Editing a minibinder against a plant Xaa-Pro dipeptidyl-peptidase-like protein

The target is the Xaa-Pro dipeptidyl-peptidase-like domain-containing protein from Mesangiospermae, possibly just one domain of it.

Target sequence: MVEMESVTVVTTDGVKLSTRIFKPVDLATDYVVVLVHPFTVLGGFQGLLRGIATGLAERGFRAVTFDMRGAGRSSGRPSLTGFPEIQDVVAVCKWITDTLSPVGIVLVGSSAVVDPMNALESGKPFLM

Starting binder sequence: MLKFTPASFVQFDDDDDGPVRFFVAVFEVDGKPIEFEKEESFFVYVKDEEELIDVIIEVIKAVQ

Backbone model:
């Protein structure tokens, strides 16, 4: 059985992010997995990630999902560029660090969107 | 300070008929403000949720 806790994370620009923490019965690691839905303008919201989040929690891994601005139960409005949504990801990761004290975060996001992360610096895959 | 590494992407390589691409990045927290240190980031192509879960678990095993 996977327990889920709901919290509200507020961004520096005042957006209220509906955030869910999927908790394992027995914790296997001090890493937290953050799952980012596809951009809201493409129909994304955190409900799309529930299967992955519950699957991770069943295996002993804390998983966090959230609705970006304008998605699901979060406030604000979606952008067309995705740059404001980066602040959503930053806010959630900072909240996790401050509140859950993990040794690290594994950030996982769909890259099926047209303009996923101009503000994320281009990186080359090391492990494929 | 938390800094995301931009991922390179191919906007046109994956309609509904191919594997879905996911960006994966690892950030270490050491009691200081979050920064990108010698972290690893990559893309992975998976056909379903189970494959993605397996990749995430393997990543965690590799870094812990």
């Amino acid at each position: 059985m996977v327990e889920m806790e709901s919290v509200t994370v507020v961004t520096t620009d005042g957006v209220k992010l509906s955030t869910r923490i999927f908790k394992p019965v027995d914790l296997a690691t001090d890493y937290v997995v953050v799952l980012v839905h596809p951009f809201t303008v493409l129909g994304g919201f955190q409900g799309l990630l529930r299967g992955i989040a519950t699957g991770l929690a069943e295996r002993g891994f804390r998983a966090v999902t959230f609705d970006m601005r304008g998605a699901g139960r979060s406030s604000g409005r979606p952008s067309l560029t995705g740059f404001p949504e980066i602040q959503d990801v930053v806010a959630v990761c900072k909240w996790i660090t401050d509140t859950l004290s993990p040794v690290g975060i594994v950030l996982v996001g769909s890259s099926a969107v047209v303009d996923p992360m101009n503000a994320l610096e281009s990186g080359k895959p090391f492990l494929m | 300070m938390l800094k995301f590494t931009p991922a390179s992407f191919v906007q046109f390589d994956d309609d509904d008929d191919g594997p879905v691409r996911f960006f994966v990045a690892v950030f270490e927290v050491d009691g200081k403000p979050i920064e990108f240190e010698k972290e690893e980031s990559f893309f992975v192509y998976v056909k379903d949720e189970e494959e993605l879960i397996d990749v995430i678990i393997e990543v965690i095993k590799a870094v812990q």

Every structure here, and every gain, loss or tie, is a computed estimate rather than a measurement.

What does I53S do to the starting binder, our first incumbent? I53, in the binder's helix, rests against target I52, G55, L56 and R59.

Prediction: Computed binding goes down, and the mutant has no reliable pose. Serine is small and polar, so it probably cannot cover this largely nonpolar stretch of target helix as isoleucine does.

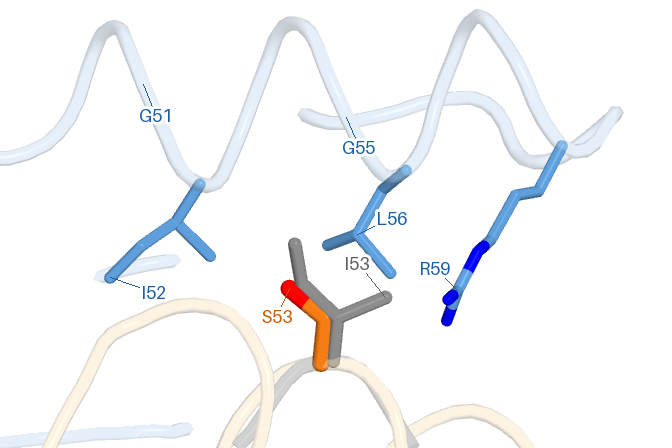
I53S near target I52, G55, L56 and R59, with the old side chain gray, the new one orange and target residues blue. Dashes in these pictures mark polar contacts in a single prediction; only those that persist from model to model count as bonds in the text.

How does A25L fare? A25, in the binder's first strand, forms a backbone hydrogen bond with target L107.

Prediction: The score is about level, so the incumbent stays. L25 keeps the bond, which needs no particular side chain. The pose shifts, and binder F9 and V29 lose their packing on target V114 and V103, respectively.

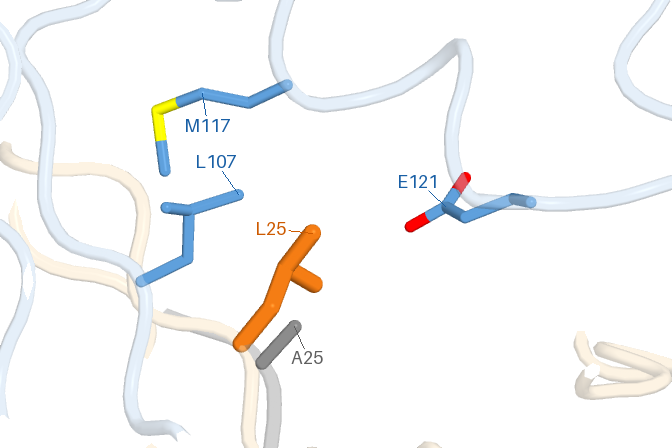
A25L with target L107, M117 and E121.

What comes of V24I, next door in that strand? Binder V24 packs against target V108.

Prediction: The mutant is superior by the score and becomes the incumbent. I24 still meets V108, while the pose shifts and binder F9 leaves target V114. Isoleucine keeps the branched shape that suits a strand, and its extra carbon may fill the space more snugly.

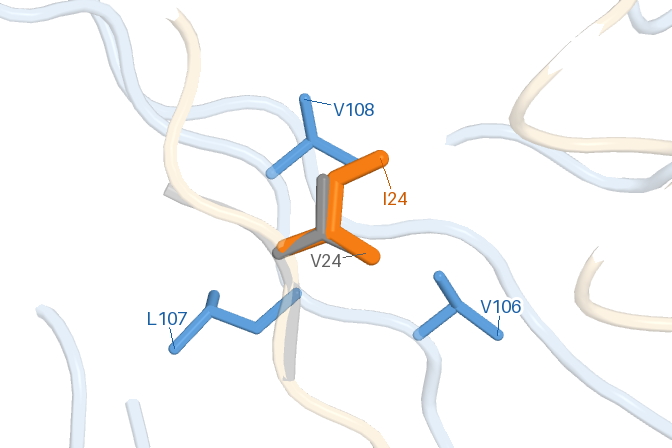
V24I beside target V106, L107 and V108.

Does A7M make a difference? A7, in a binder loop, only grazes target A112.

Prediction: Computed binding is essentially unchanged, and the edit is dropped. The pose moves, and M7 finds no lasting partner on the target, so its longer nonpolar side chain seems to have nothing to bury against.

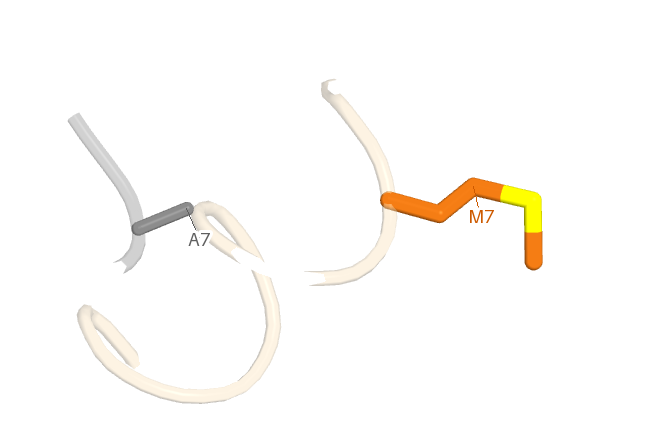
A7M, with the old binder laid onto the new pose and no target residue near enough to draw.

What happens with I24Y? Binder I24 lies against V108 in a target strand.

Prediction: Computed binding goes down sharply, and no dependable pose emerges. A site that accepts valine and favors isoleucine probably lacks room for tyrosine's ring, and may offer its hydroxyl no partner.

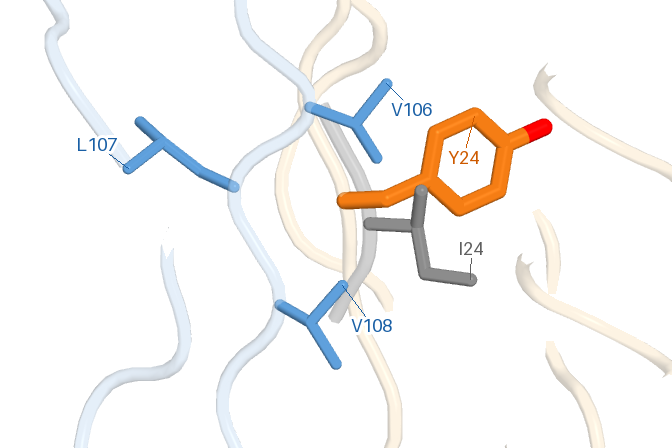
I24Y beside target V106, L107 and V108.

How does I53W compare with the incumbent? Binder I53 still covers target I52, G55, L56 and R59.

Prediction: By the score, this mutant is inferior. W53 touches the same residues and adds a hydrogen bond to the backbone of target I52, but the pose shifts and binder L52 loses target V108. The bulky ring may displace the helix. With serine also unfavorable, the site appears to prefer a medium-sized nonpolar residue.

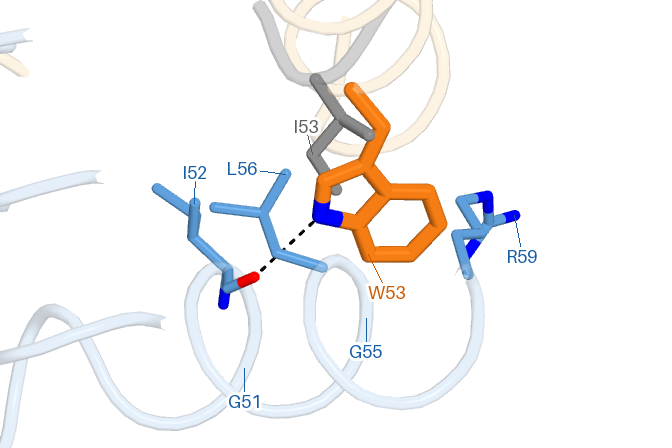
I53W against target I52, G55, L56 and R59.

What do F23S and E49L do together? Binder F23 makes a backbone hydrogen bond with target G109, and E49, in the binder's helix, leans on target G51 and I52.

Prediction: Computed binding goes down. Both positions keep those contacts, S23 adds packing on target S111 and V114, and binder F27 reaches target M117. In the shifted pose, however, binder R21 loses its backbone bond to target S111, binder F22 leaves target S110, and binder L52 leaves target V108. A loosened strand pairing may be the cost, though neither edit can be singled out.

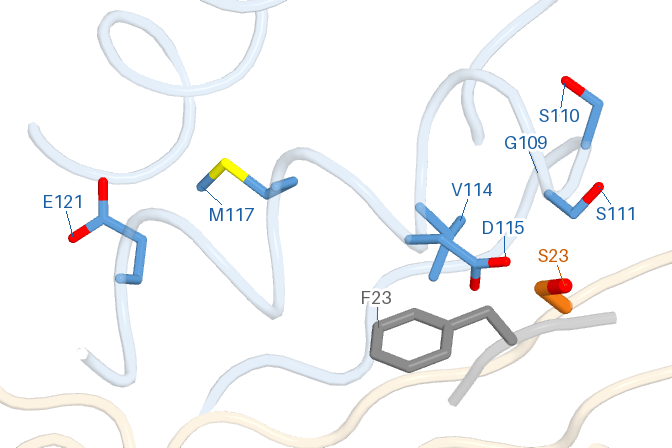
F23S with target G109, S110, S111 and V114.

What about E28P with P33R? E28, at the end of the binder's first strand, hydrogen-bonds to and packs on target Y31. P33, in the following loop, has no consistent target contact.

Prediction: The mutant is far superior by the score, and both edits enter the incumbent. P28 gives up Y31 and only brushes target V103 and G104, while R33 holds no steady contact. The pose shifts, with new packing of binder F23 on target V114, binder V29 on target I105, and binder K32 on target D98. Proline restricts the backbone, so removing one and adding another may reshape the loop to fit better. The share of each edit is unknown.

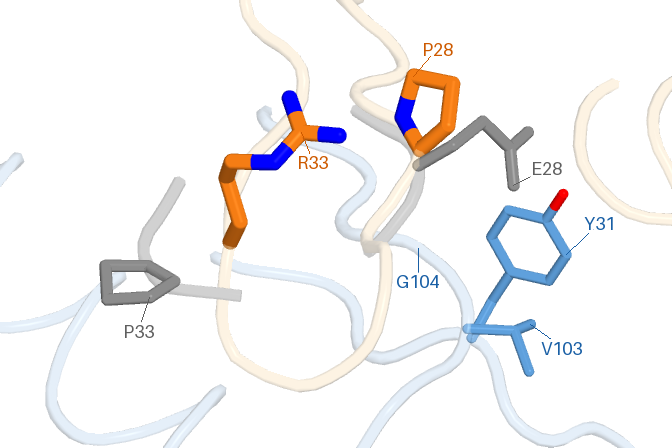
E28P and P33R, with target Y31, V103 and G104.

Where do V29F and E39P lead? Binder loop residue V29 nestles among target T97, P102, V103, G104 and I105, with a backbone hydrogen bond to V103. Binder E39, also in a loop, touches target N118.

Prediction: There is a large fall in computed binding. F29 retains only its bond and packing with V103, P39 has no stable contact, and binder K32 leaves target D98 as the pose moves. Phenylalanine may be too big for valine's niche, but the proline could also be responsible.

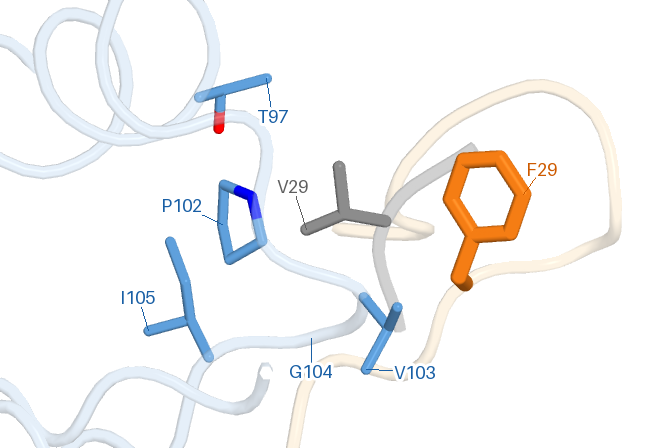
V29F among target T97, P102, V103, G104 and I105.

Does I34L change anything? I34, in a binder loop, packs on C93, K94 and T97 of a target helix.

Prediction: The mutant is inferior by the score. L34 trades K94 for target I105, the pose shifts, and binder V29 loses its own contact with I105. Leucine is the same size as isoleucine but branches farther from the backbone, which may disturb how these binder residues share the surface.

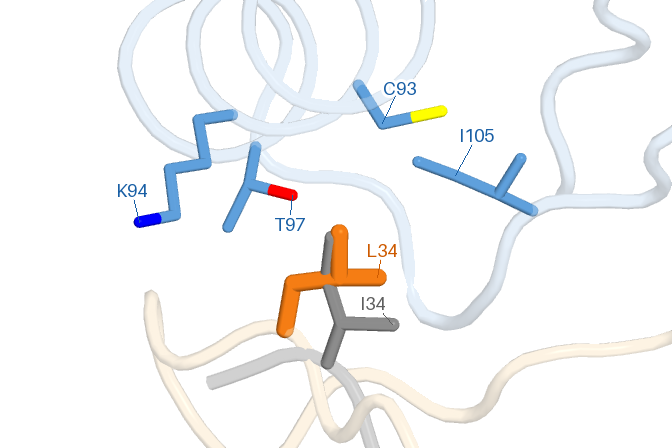
I34L with target C93, K94, T97 and I105.

How does F36V turn out? Binder F36 sits in a loop and makes only glancing contact with target E121.

Prediction: Computed binding goes up, and the incumbent now includes V36. Valine has no persistent target contact, and in the shifted pose binder K32 and I34 lose target D98 and K94, respectively. The contacts do not explain the gain.

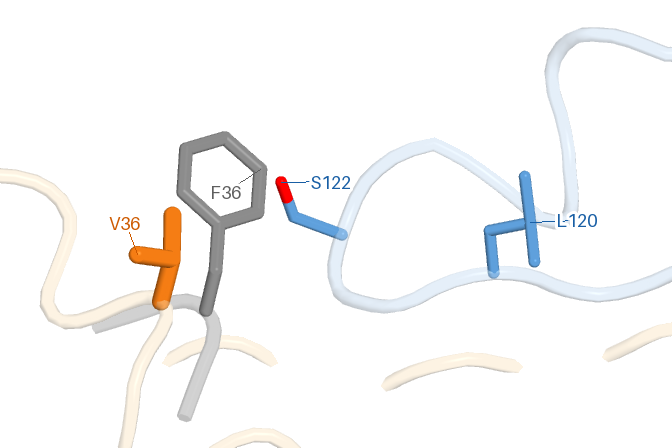
F36V near target L120 and S122.

What results from pairing A25Q with I34L? Binder A25 has its backbone bond to target L107, and binder I34 now rests on target C93, T97 and I105.

Prediction: The pair scores as inferior to the incumbent. Q25 preserves the bond, but L34 keeps only I105. Binder K32 regains target D98, while binder V29 again loses target I105. Since I34L was unfavorable alone on the previous incumbent, it is a plausible cause, though glutamine's effect is not isolated.

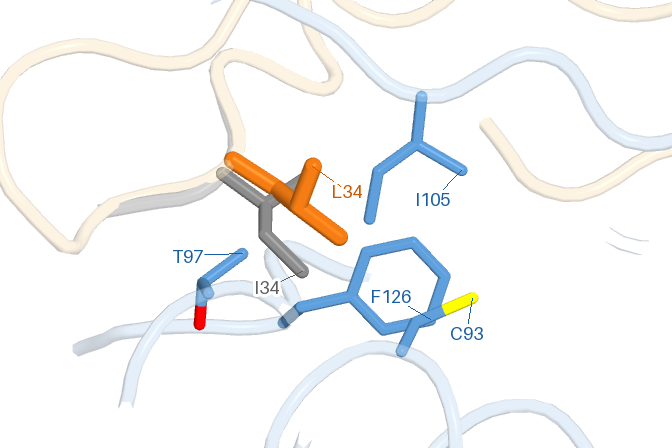
I34L with target C93, T97, I105 and F126.

What is the effect of E49T? E49, early in the binder's helix, lies against target G51 and I52.

Prediction: Computed binding goes down. T49 touches I52 but not G51, and the pose shifts, bringing binder F4 onto target F39 and binder F27 onto target E121. Threonine is shorter than glutamate and less suited to a helix, and either property could matter.

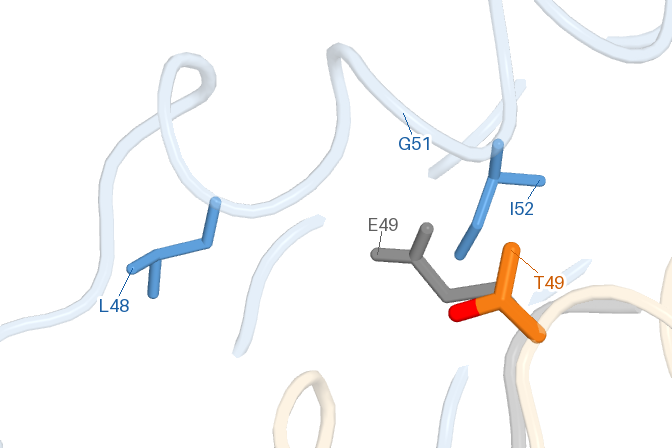
E49T near target L48, G51 and I52.

How do I57F and Q64L perform together? I57, in the binder's helix, packs on target R59 and F61. Q64, the binder's last residue, hydrogen-bonds to target T29 and touches target Y31.

Prediction: This mutant is far inferior by the score. F57 keeps the same partners, and L64 stays on Y31 without the hydrogen bond, which its side chain cannot make. The pose shifts, adding a hydrogen bond from binder E39 to target N118 and a salt bridge from binder D54 to target R59. These apparently fail to offset the lost bond, crowding by the new ring, or both.

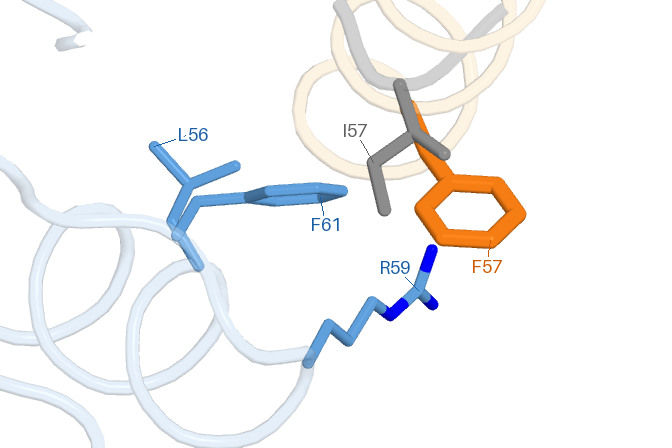
I57F against target L56, R59 and F61.

What follows from R21P plus F22Y, at the start of the binder's first strand? R21 packs on target S111 and shares a backbone hydrogen bond with it, while F22 touches target S110.

Prediction: Computed binding goes down. The pose shifts, yet both new residues keep those contacts, which leaves the decline unexplained. Proline can still accept a backbone hydrogen bond but may strain the strand, and tyrosine's added hydroxyl may be poorly placed.

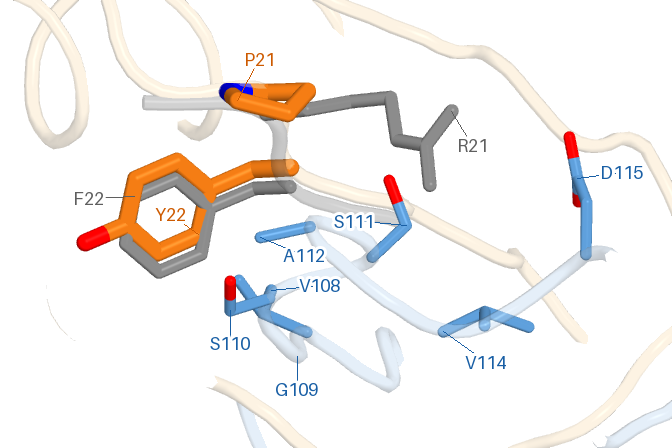
R21P and F22Y, with target G109, S110, S111 and A112.

Does V59I matter? V59 belongs to the binder's helix and has no regular contact with the target.

Prediction: It is roughly a tie by the score, and valine stays. I59 likewise lacks a target partner, which may be why the edit matters little. As the pose adjusts, binder F23, V26 and F27 gain target D115, Y31 and M117, respectively, while binder L52 loses target V108.

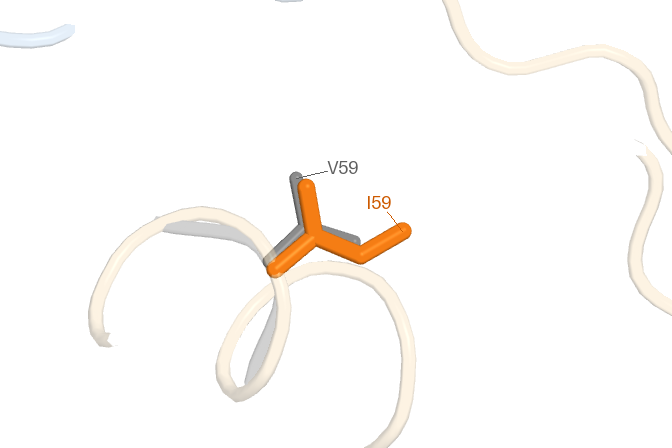
V59I, with no target residue close enough to draw.

And F43M? F43, in the binder's second strand, makes no sustained contact with the target.

Prediction: Computed binding holds about steady, so the incumbent remains. M43 has no sustained contact either. The pose shifts, with binder V26 gaining target Y31 and binder L52 losing target V108. One nonpolar side chain can apparently stand in for the other here.

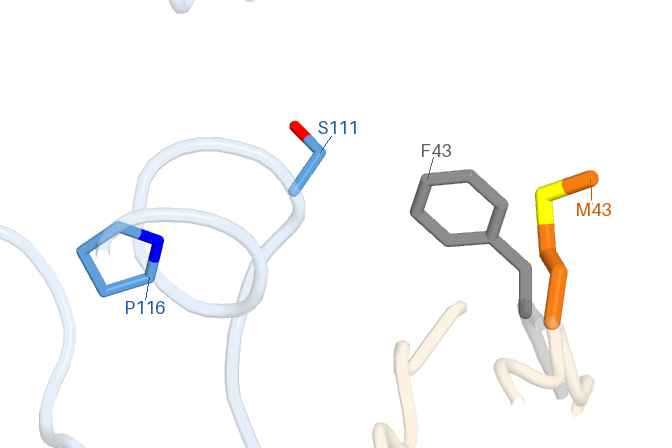
F43M with target S111 and P116.

What does I56W bring? I56, midway along the binder's helix, packs against target V33, L56 and V108.

Prediction: The mutant is inferior by a wide margin in the score, and its placement on the target is uncertain. Isoleucine sits in a nonpolar hollow between the target's sheet and helix, where tryptophan is probably too large to fit.

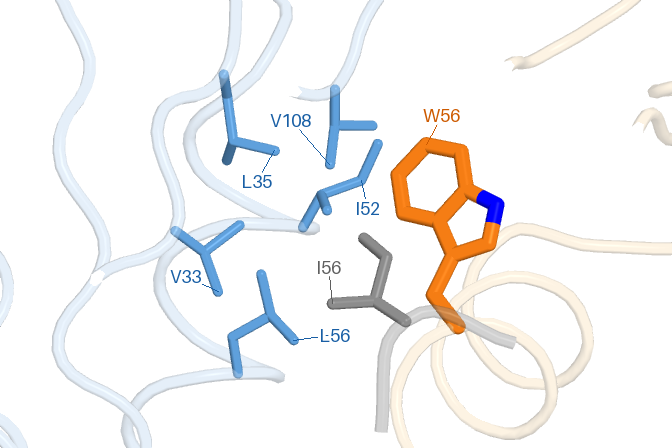
I56W among target V33, L35, I52, L56 and V108.

How does Q64K fare? Binder Q64 has its hydrogen bond to target T29 and its packing on target Y31.

Prediction: Computed binding goes down. K64 keeps Y31 but loses the bond. Binder I60 also leaves target T29, while binder V26 gains target Y31. The mutant containing Q64L lost this bond too, which suggests that glutamine's amide helps secure the end of the helix.

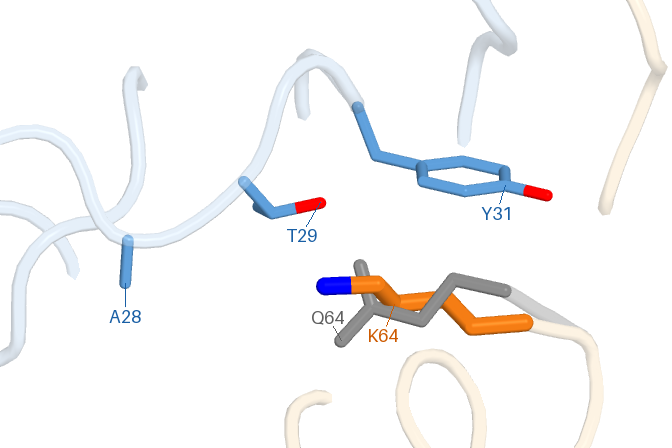
Q64K near target A28, T29 and Y31.

The best design overall carries V24I, E28P, P33R and F36V. It is far superior to the start by the score, and its interface is predicted with confidence.

Final binder sequence: MLKFTPASFVQFDDDDDGPVRFFIAVFPVDGKRIEVEKEESFFVYVKDEEELIDVIIEVIKAVQ

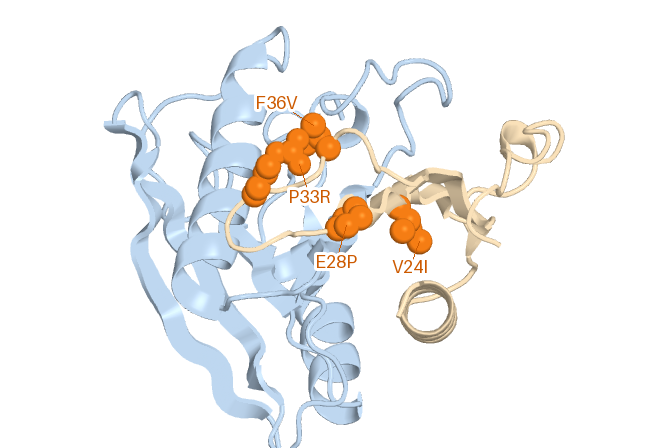
The whole final complex, with the target pale blue, the binder pale orange and the side chains that differ from the start as orange spheres.

So what does this target want from a binder? The predictions favor a strand that pairs with the target's sheet, with backbone hydrogen bonds from binder R21, F23, A25 and F27 to target S111, G109, L107 and I105, respectively, continued by binder V29 to target V103. Along that strand, binder position 24 does best with isoleucine against target V108. In the following loop, the predictions favor branched, nonpolar V29 and I34 around target T97 and I105, together with the P28 and R33 pair and with valine at 36.

The binder's helix supplies the other half of the modelled interface. Its L52, I53, I56, I57 and I60 lay medium-sized nonpolar side chains over target V33, I52, L56, F61, V106 and V108. Around them, binder E50 forms a salt bridge with target R59, glutamate is preferred at binder position 49, and binder Q64 hydrogen-bonds to target T29.

The predictions argue against large aromatic rings at binder positions 24, 53 and 56, and less certainly at 29 and 57, where the edits came in pairs. They also disfavor serine at 53, leucine at 34, threonine at 49 and lysine at 64. Nonpolar swaps at binder positions 7, 25, 43 and 59 change little, and extra contacts alone are no guarantee of better computed binding.